Researcher: The target is an N,N-dimethylformamidase beta subunit-like C-terminal domain-containing protein from Nocardioides panacis: MDYECFPVDAPFRVASPGWWGFAGTGTRRGEELHHLVGVEADRVYPVRGTPRPLQVLAHAPYSCRGVPTSAQAVYYTTPSGAAVLDVGTLRWTCALADRCPVPLTRRTLRFVNRVTATVLRDFALGPAAPRHPARDNVRQFDLPTTNLVPAS

The starting design is an 87-residue minibinder: MILEKILKFISDVLKDVPIYAFFDDEEMKEFGKEYKKHPSKPKVGVYINVDEEDDENKSLIIYINREDNDVISDDANVVVLGASRRR

Backbone model:
């Protein structure tokens, strides 16, 4: 993933509710966690060097300075056996600390805490790719290969 | 602060797992050397990418392993907490 826009204030919208890192959260496809995406937001750029298999965990359409675009959280695996979670939003960090400058619901705080804890516990067991292969789904989102938003 | 709370969160979740915090690529290389010595033992590296130029925005981008390169084993799992730098 790489930078798409600033400033952003958008819902984190769940795309892969069955992903192992969401276990126990009770999330569903299309659940929106308001304010969780921002203030910078990344996007998947589906280009030749982009890691595959790539599983889009969240896909959040939004408008940045009048331009329609989207933000993603992703999970991917590598041939080495390593796995990567990339949350794609700055607010995940402040949500984990319960110090965001925007009103996050208790649901959102619990979601962020549980997902982060689940992933850390598993990743501490060793290379995660054999236990949790990524399910490539990036083509379903028909994402652009270039940044859509002009520099401001 | 946010960093201290995140480090405490990681410590509470991963009891008895060493946590190494680093602020630049040189410190990350030293962690990668330790990882290669003991690849079967769990350890957590936290790369702290603070935007020093934005004193009014105190959010931190924390990479648990920024890149899988010559310094850190390519089988190390990574959690990227945050987003890319504004352009």
């Amino acid at each position: 993933m790489d930078y798409e826009c600033f400033p952003v204030d958008a819902p984190f919208r769940v795309a892969s509710p069955g992903w192992w890192g969401f276990a126990g959260t009770g999330t569903r496809r299309g659940e929106e966690l308001h304010h969780l995406v921002g203030v910078e937001a990344d996007r998947v750029y589906p280009v030749r060097g982009t890691p595959r298999p790539l599983q889009v965990l969240a896909h959040a359409p939004y408008s940045c300075r009048g331009v329609p675009t989207s933000a993603q959280a992703v999970y991917y695996t590598t041939p080495s056996g390593a796995a990567v979670l990339d949350v794609g939003t700055l607010r995940w960090t402040c949500a984990l600390a319960d110090r965001c400058p925007v009103p996050l619901t208790r649901r959102t705080l619990r979601f962020v805490n549980r997902v982060t804890a689940t992933v850390l516990r598993d990743f501490a067991l060793g290379p995660a790719a054999p236990r949790h292969p990524a399910r490539d789904n990036v083509r379903q989102f028909d994402l652009p290969t270039t940044n859509l938003v002009p520099a401001s | 602060m946010i960093l201290e709370k995140i480090l405490k969160f990681i410590s509470d979740v991963l009891k008895d797992v060493p946590i190494y915090a680093f602020f630049d690529d040189e410190e990350m290389k030293e962690f990668g050397k330790e990882y290669k010595k003991h690849p079967s033992k769990p350890k957590v590296g936290v790369y702290i990418n603070v935007d020093e130029e934005d004193d009014e925005n105190k959010s931190l981008i924390i990479y648990i392993n920024r890149e899988d390169n010559d310094v850190i084993s390519d089988d190390a799992n990574v959690v990227v907490l945050g987003a890319s730098r504004r352009r």

How does it sit?

Modeller: The binder's fourth strand pairs with the target backbone from A83 to V87. Its first helix lies against a helical surface that includes target L96, A117 and L120, and its tail reaches target Y3 and D42. Every structure here is predicted, and every statement about binding is inferred from those structures, with nothing measured.

Researcher: Binder V80, in the pairing strand, rests against target D86 and makes backbone hydrogen bonds with L85 and V87. What does V80R do?

Modeller: The modelled interaction gets stronger, so this mutant becomes the incumbent, the design to beat. Arginine keeps the backbone bonds, touches target V84 and forms a salt bridge with D86. Pairing those opposite charges probably explains the gain.

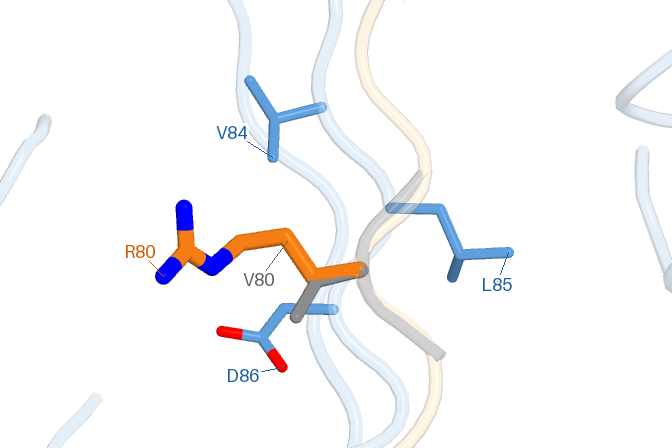
V80R beside target V84, L85 and D86, with the old side chain gray, the new one orange and target residues blue. Throughout, dashed lines are the polar contacts of just the one model drawn; the text follows the consensus of the predictions, so the two can differ.

Researcher: Binder R66, in a loop, lies against target L125 and G126. What about R66Y?

Modeller: It is expected to be a stronger binder and is carried forward. Tyrosine contacts target G126 and P127. This uncharged loop may prefer a neutral side chain to a long, charged one.

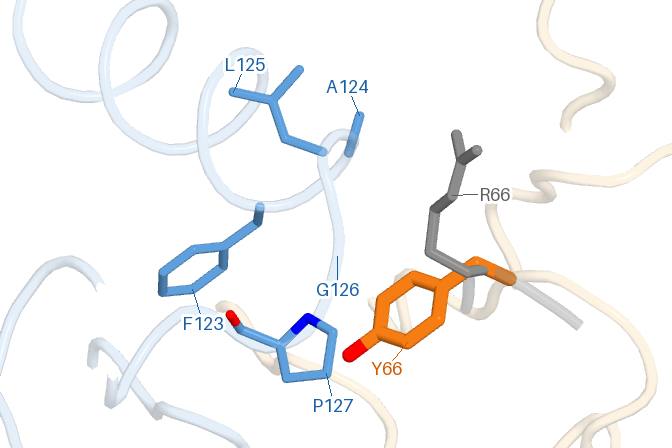
R66Y beside the target stretch from F123 to P127.

Researcher: Binder N77, in the pairing strand, touches target F123 and hydrogen-bonds to the backbone of A83, F123, G126 and A128. How does N77I fare?

Modeller: It scores far below the incumbent. Isoleucine touches target F123, G126 and P127, but its side chain cannot form hydrogen bonds. Asparagine's amide probably satisfies backbone groups that are now left without a partner.

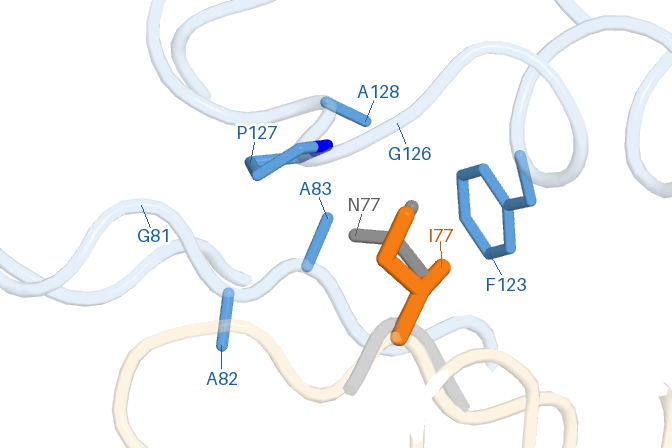
N77I among target residues including A83, F123, G126 and A128.

Researcher: In the first helix, binder I2 touches target C94, A97 and R99. And I2V?

Modeller: The prediction hardly moves, and I2 stays. The shorter valine keeps target A97 and R99 but loses C94, suggesting that contact contributes little.

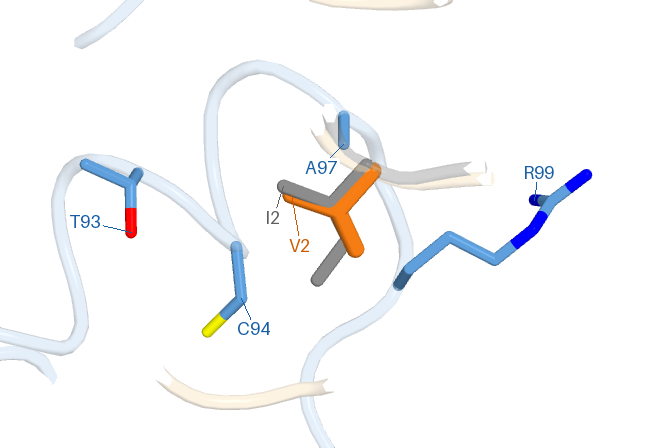
I2V near target T93, C94, A97 and R99.

Researcher: Binder I62, in the third strand, only grazes target L120. What happens with I62L?

Modeller: It scores about level with the incumbent, which stands. Leucine also just brushes target L120, and the similar size and hydrophobicity presumably make the two interchangeable.

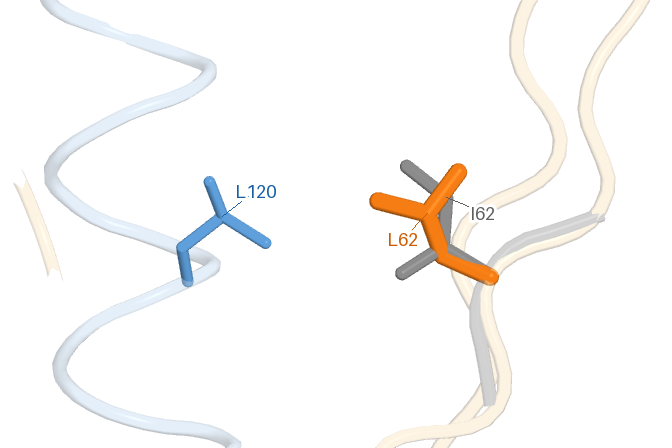
I62L next to target L120.

Researcher: K5A/Y66H changes binder K5, a helix residue against target A97 and R99, and Y66, against target G126 and P127. Where does it land?

Modeller: Predicted binding is about the same, so neither substitution is kept. Alanine touches only target A97, while histidine touches G126 and hydrogen-bonds to the backbone of F123 and G126. Both changes may be harmless, or their effects may cancel.

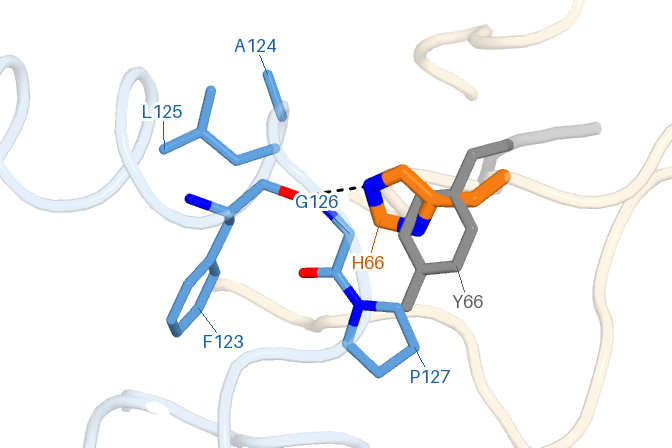
Y66H alongside target residues F123 to P127.

Researcher: Binder R80 has its backbone bonds and the salt bridge to target D86. What does R80F give?

Modeller: The modelled interaction gets weaker, and arginine stays. Phenylalanine preserves the strand pairing and lies against target V84 and D86, but has no charge to offer the aspartate. Bulk apparently cannot replace that attraction.

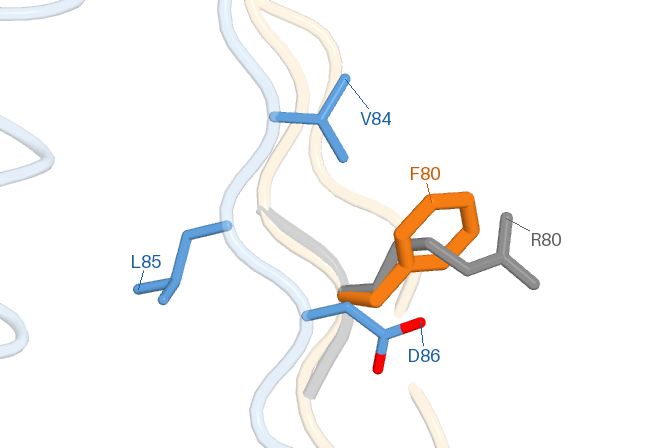
R80F with target V84, L85 and D86.

Researcher: R80E/A83P changes that same arginine and binder A83, a loop residue touching target E40, T89 and L90. What is the result?

Modeller: This mutant is less likely to bind, by the model, and is set aside. Glutamate puts a negative charge beside target D86, and proline keeps T89 and L90 but loses E40. Repulsion is a plausible cause, though the proline may share the blame.

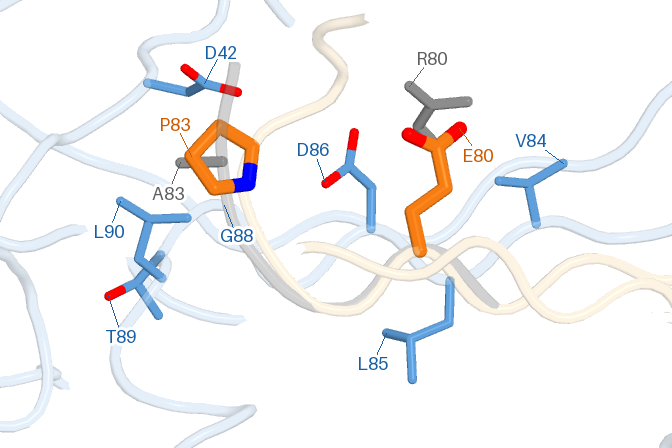
R80E/A83P with target residues including D86, T89 and L90.

Researcher: Back at binder I62, with its light touch on target L120, what about I62R?

Modeller: It scores below the incumbent. Arginine finds no lasting target contact, and binder F9 and L14 lose their contacts with target L120 and A124, respectively. Since leucine is tolerated, a charge here may disturb the surrounding hydrophobic packing.

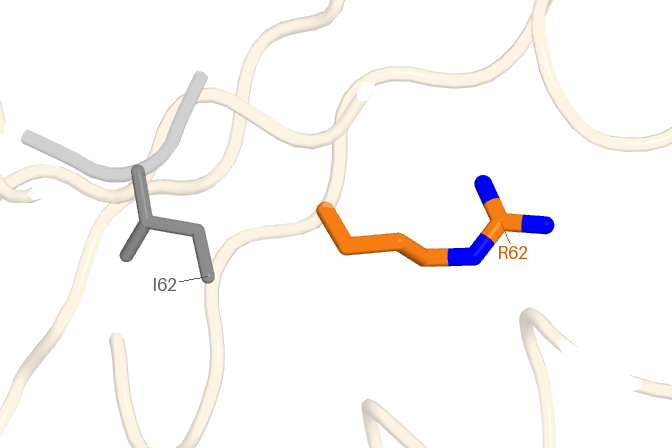
I62R, with the old binder laid onto the new pose and no target residue near enough to draw.

Researcher: Binder V78 touches target V84 and pairs with the backbone of A83 and L85, while binder L81 rests on target V87 and W92. How does V78A/L81K do?

Modeller: It is expected to be a far weaker binder. The pose shifts, and neither new residue holds a consistent target contact. Alanine favors strands less than valine does, and lysine brings charge to a hydrophobic patch, so either could unsettle the pairing.

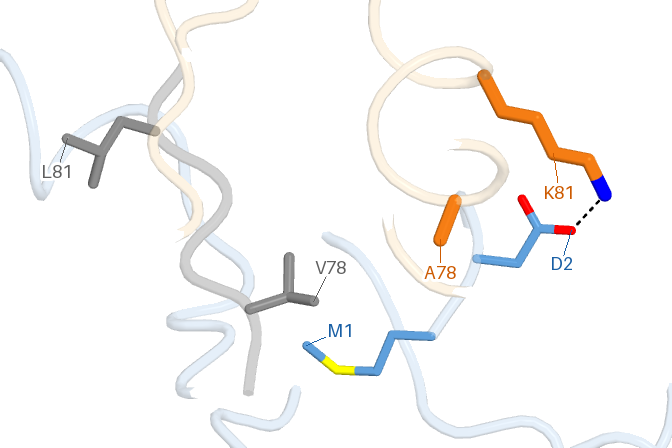
V78A/L81K, with the old binder laid onto the new pose and target M1 and D2 drawn.

Researcher: In the tail, binder S84 touches target Y3 and hydrogen-bonds to D42 through both backbone and side chain. And S84P?

Modeller: The modelled interaction weakens, so serine remains. Proline touches target D42 but has neither a hydroxyl nor a backbone NH to donate, which probably accounts for the drop. Nearby, binder G82 also loses its backbone bond to target G88.

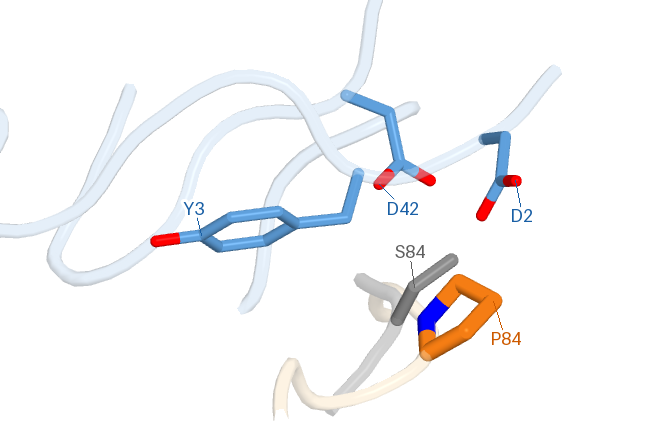
S84P near target D2, Y3 and D42.

Researcher: Binder K58, in the third strand, makes a backbone hydrogen bond to target T93, and binder A83 touches target E40, T89 and L90. What does K58V/A83V do?

Modeller: It scores above the incumbent and takes its place. V58 keeps the bond to target T93, while V83 retains alanine's contacts and adds target A41 and D42. Fuller packing at 83 may help, as may a strand-favoring valine at 58, but neither substitution is tested alone.

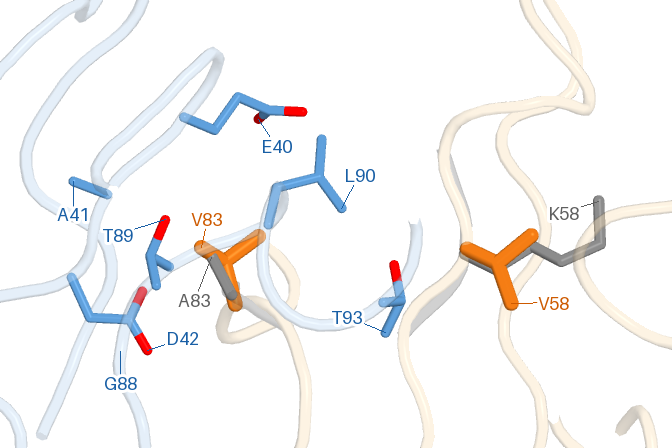
K58V/A83V with target residues including E40, A41, D42, L90 and T93.

Researcher: F23Y/V58L alters binder F23, a loop residue with no persistent target contact, and V58, with its backbone bond to target T93. How does it compare?

Modeller: It is about as likely to bind, by the model, and the incumbent holds. Tyrosine likewise makes no lasting contact, and leucine keeps the bond to target T93, as lysine and valine do. That bond seems indifferent to the side chain.

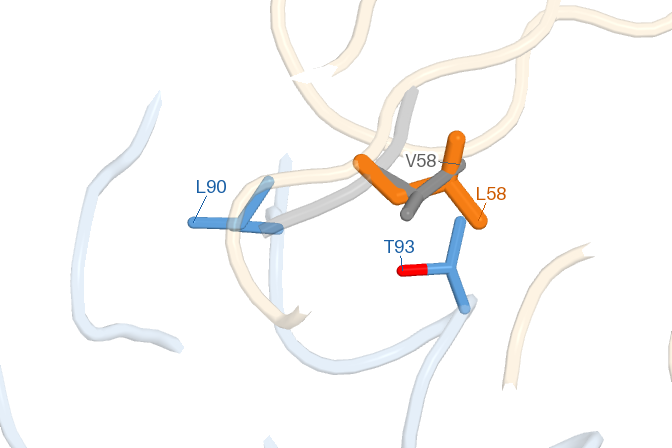
V58L beside target L90 and T93.

Researcher: Binder F9, in the first helix, lies against target L96, N113, T116 and A117, and binder R80 against target D86. What comes of F9D/R80I?

Modeller: It is expected to be a weaker binder and is not kept. Aspartate scarcely reaches target L96, while isoleucine keeps the strand pairing and touches D86. Losing the aromatic packing could be responsible, as could losing the positive charge, although this incumbent's R80 shows no salt bridge.

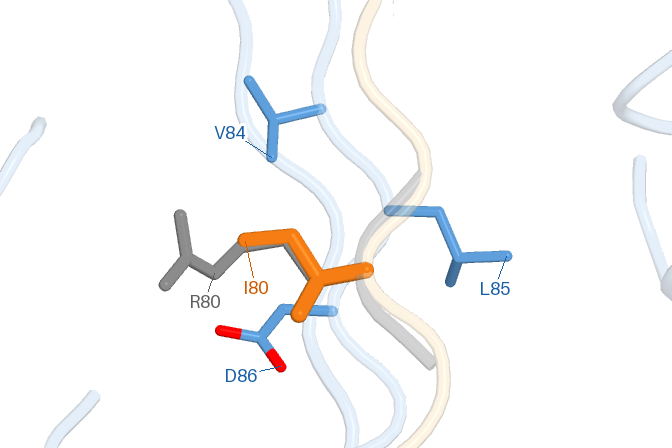
R80I beside target V84, L85 and D86.

Researcher: Binder Y66 sits against target G126 and P127. What about Y66N?

Modeller: The modelled interaction is essentially unchanged, and tyrosine stays. Asparagine touches target G126 and hydrogen-bonds to the backbone of A124. That bond may make up for the lost P127 contact, so a ring does not seem essential.

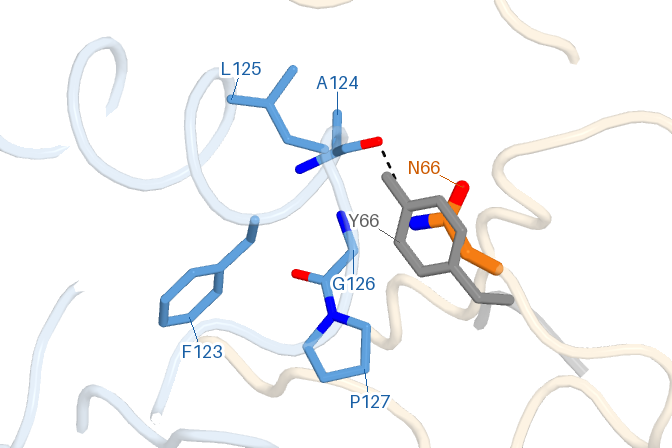
Y66N by the target segment F123 to P127.

Researcher: Binder V13, in the first helix, touches target A117 and R121. How does V13I fare?

Modeller: It scores about the same, so valine is retained. Isoleucine meets the same target residues, and its extra carbon appears to add nothing useful.

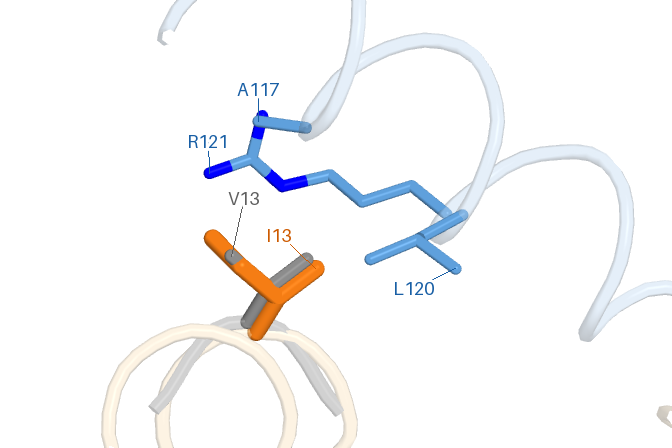
V13I near target A117, L120 and R121.

Researcher: Which design comes out best overall?

Modeller: The one carrying K58V/R66Y/V80R/A83V. It scores far above the starting design, and its interface is predicted with confidence.

Its sequence is: MILEKILKFISDVLKDVPIYAFFDDEEMKEFGKEYKKHPSKPKVGVYINVDEEDDENVSLIIYINYEDNDVISDDANVVRLGVSRRR

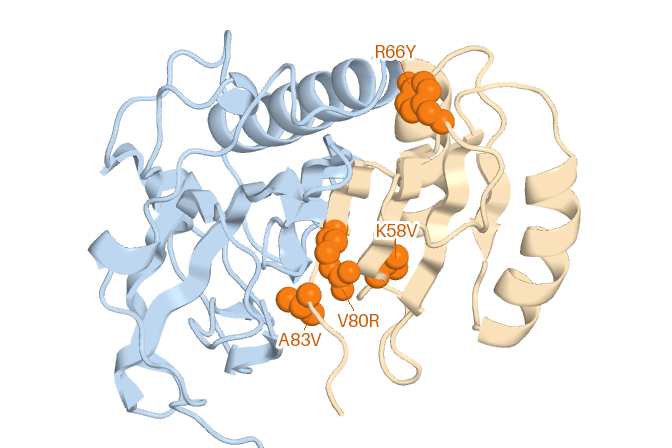
The final complex, with the target pale blue, the binder pale orange and side chains that differ from the start as orange spheres.

Researcher: What does this target want from a binder?

Modeller: The predictions favor a strand paired with target A83 to V87 and secured by hydrogen bonds near each end: binder N77 to the target backbone around F123 to A128, and binder S84 to target D42. Along that strand they favor arginine at 80, facing target D86, and keeping the hydrophobic V78 and L81, which are tested only together.

Binder 62 suits an aliphatic side chain, and 66 a neutral one such as tyrosine or asparagine. Valines at 58 and 83 are favored as a pair. In the helix, F9 seems worth keeping against target L96 and A117, though its role is not isolated, while binder 2 and 13 accept either valine or isoleucine.

The predictions argue against replacing the asparagine at 77 with a hydrophobic residue, proline at 84, arginine at 62 and giving up the positive charge at 80. On the evidence of double mutants, they also discourage charge at binder 9 or 81 and an acidic side chain facing target D86.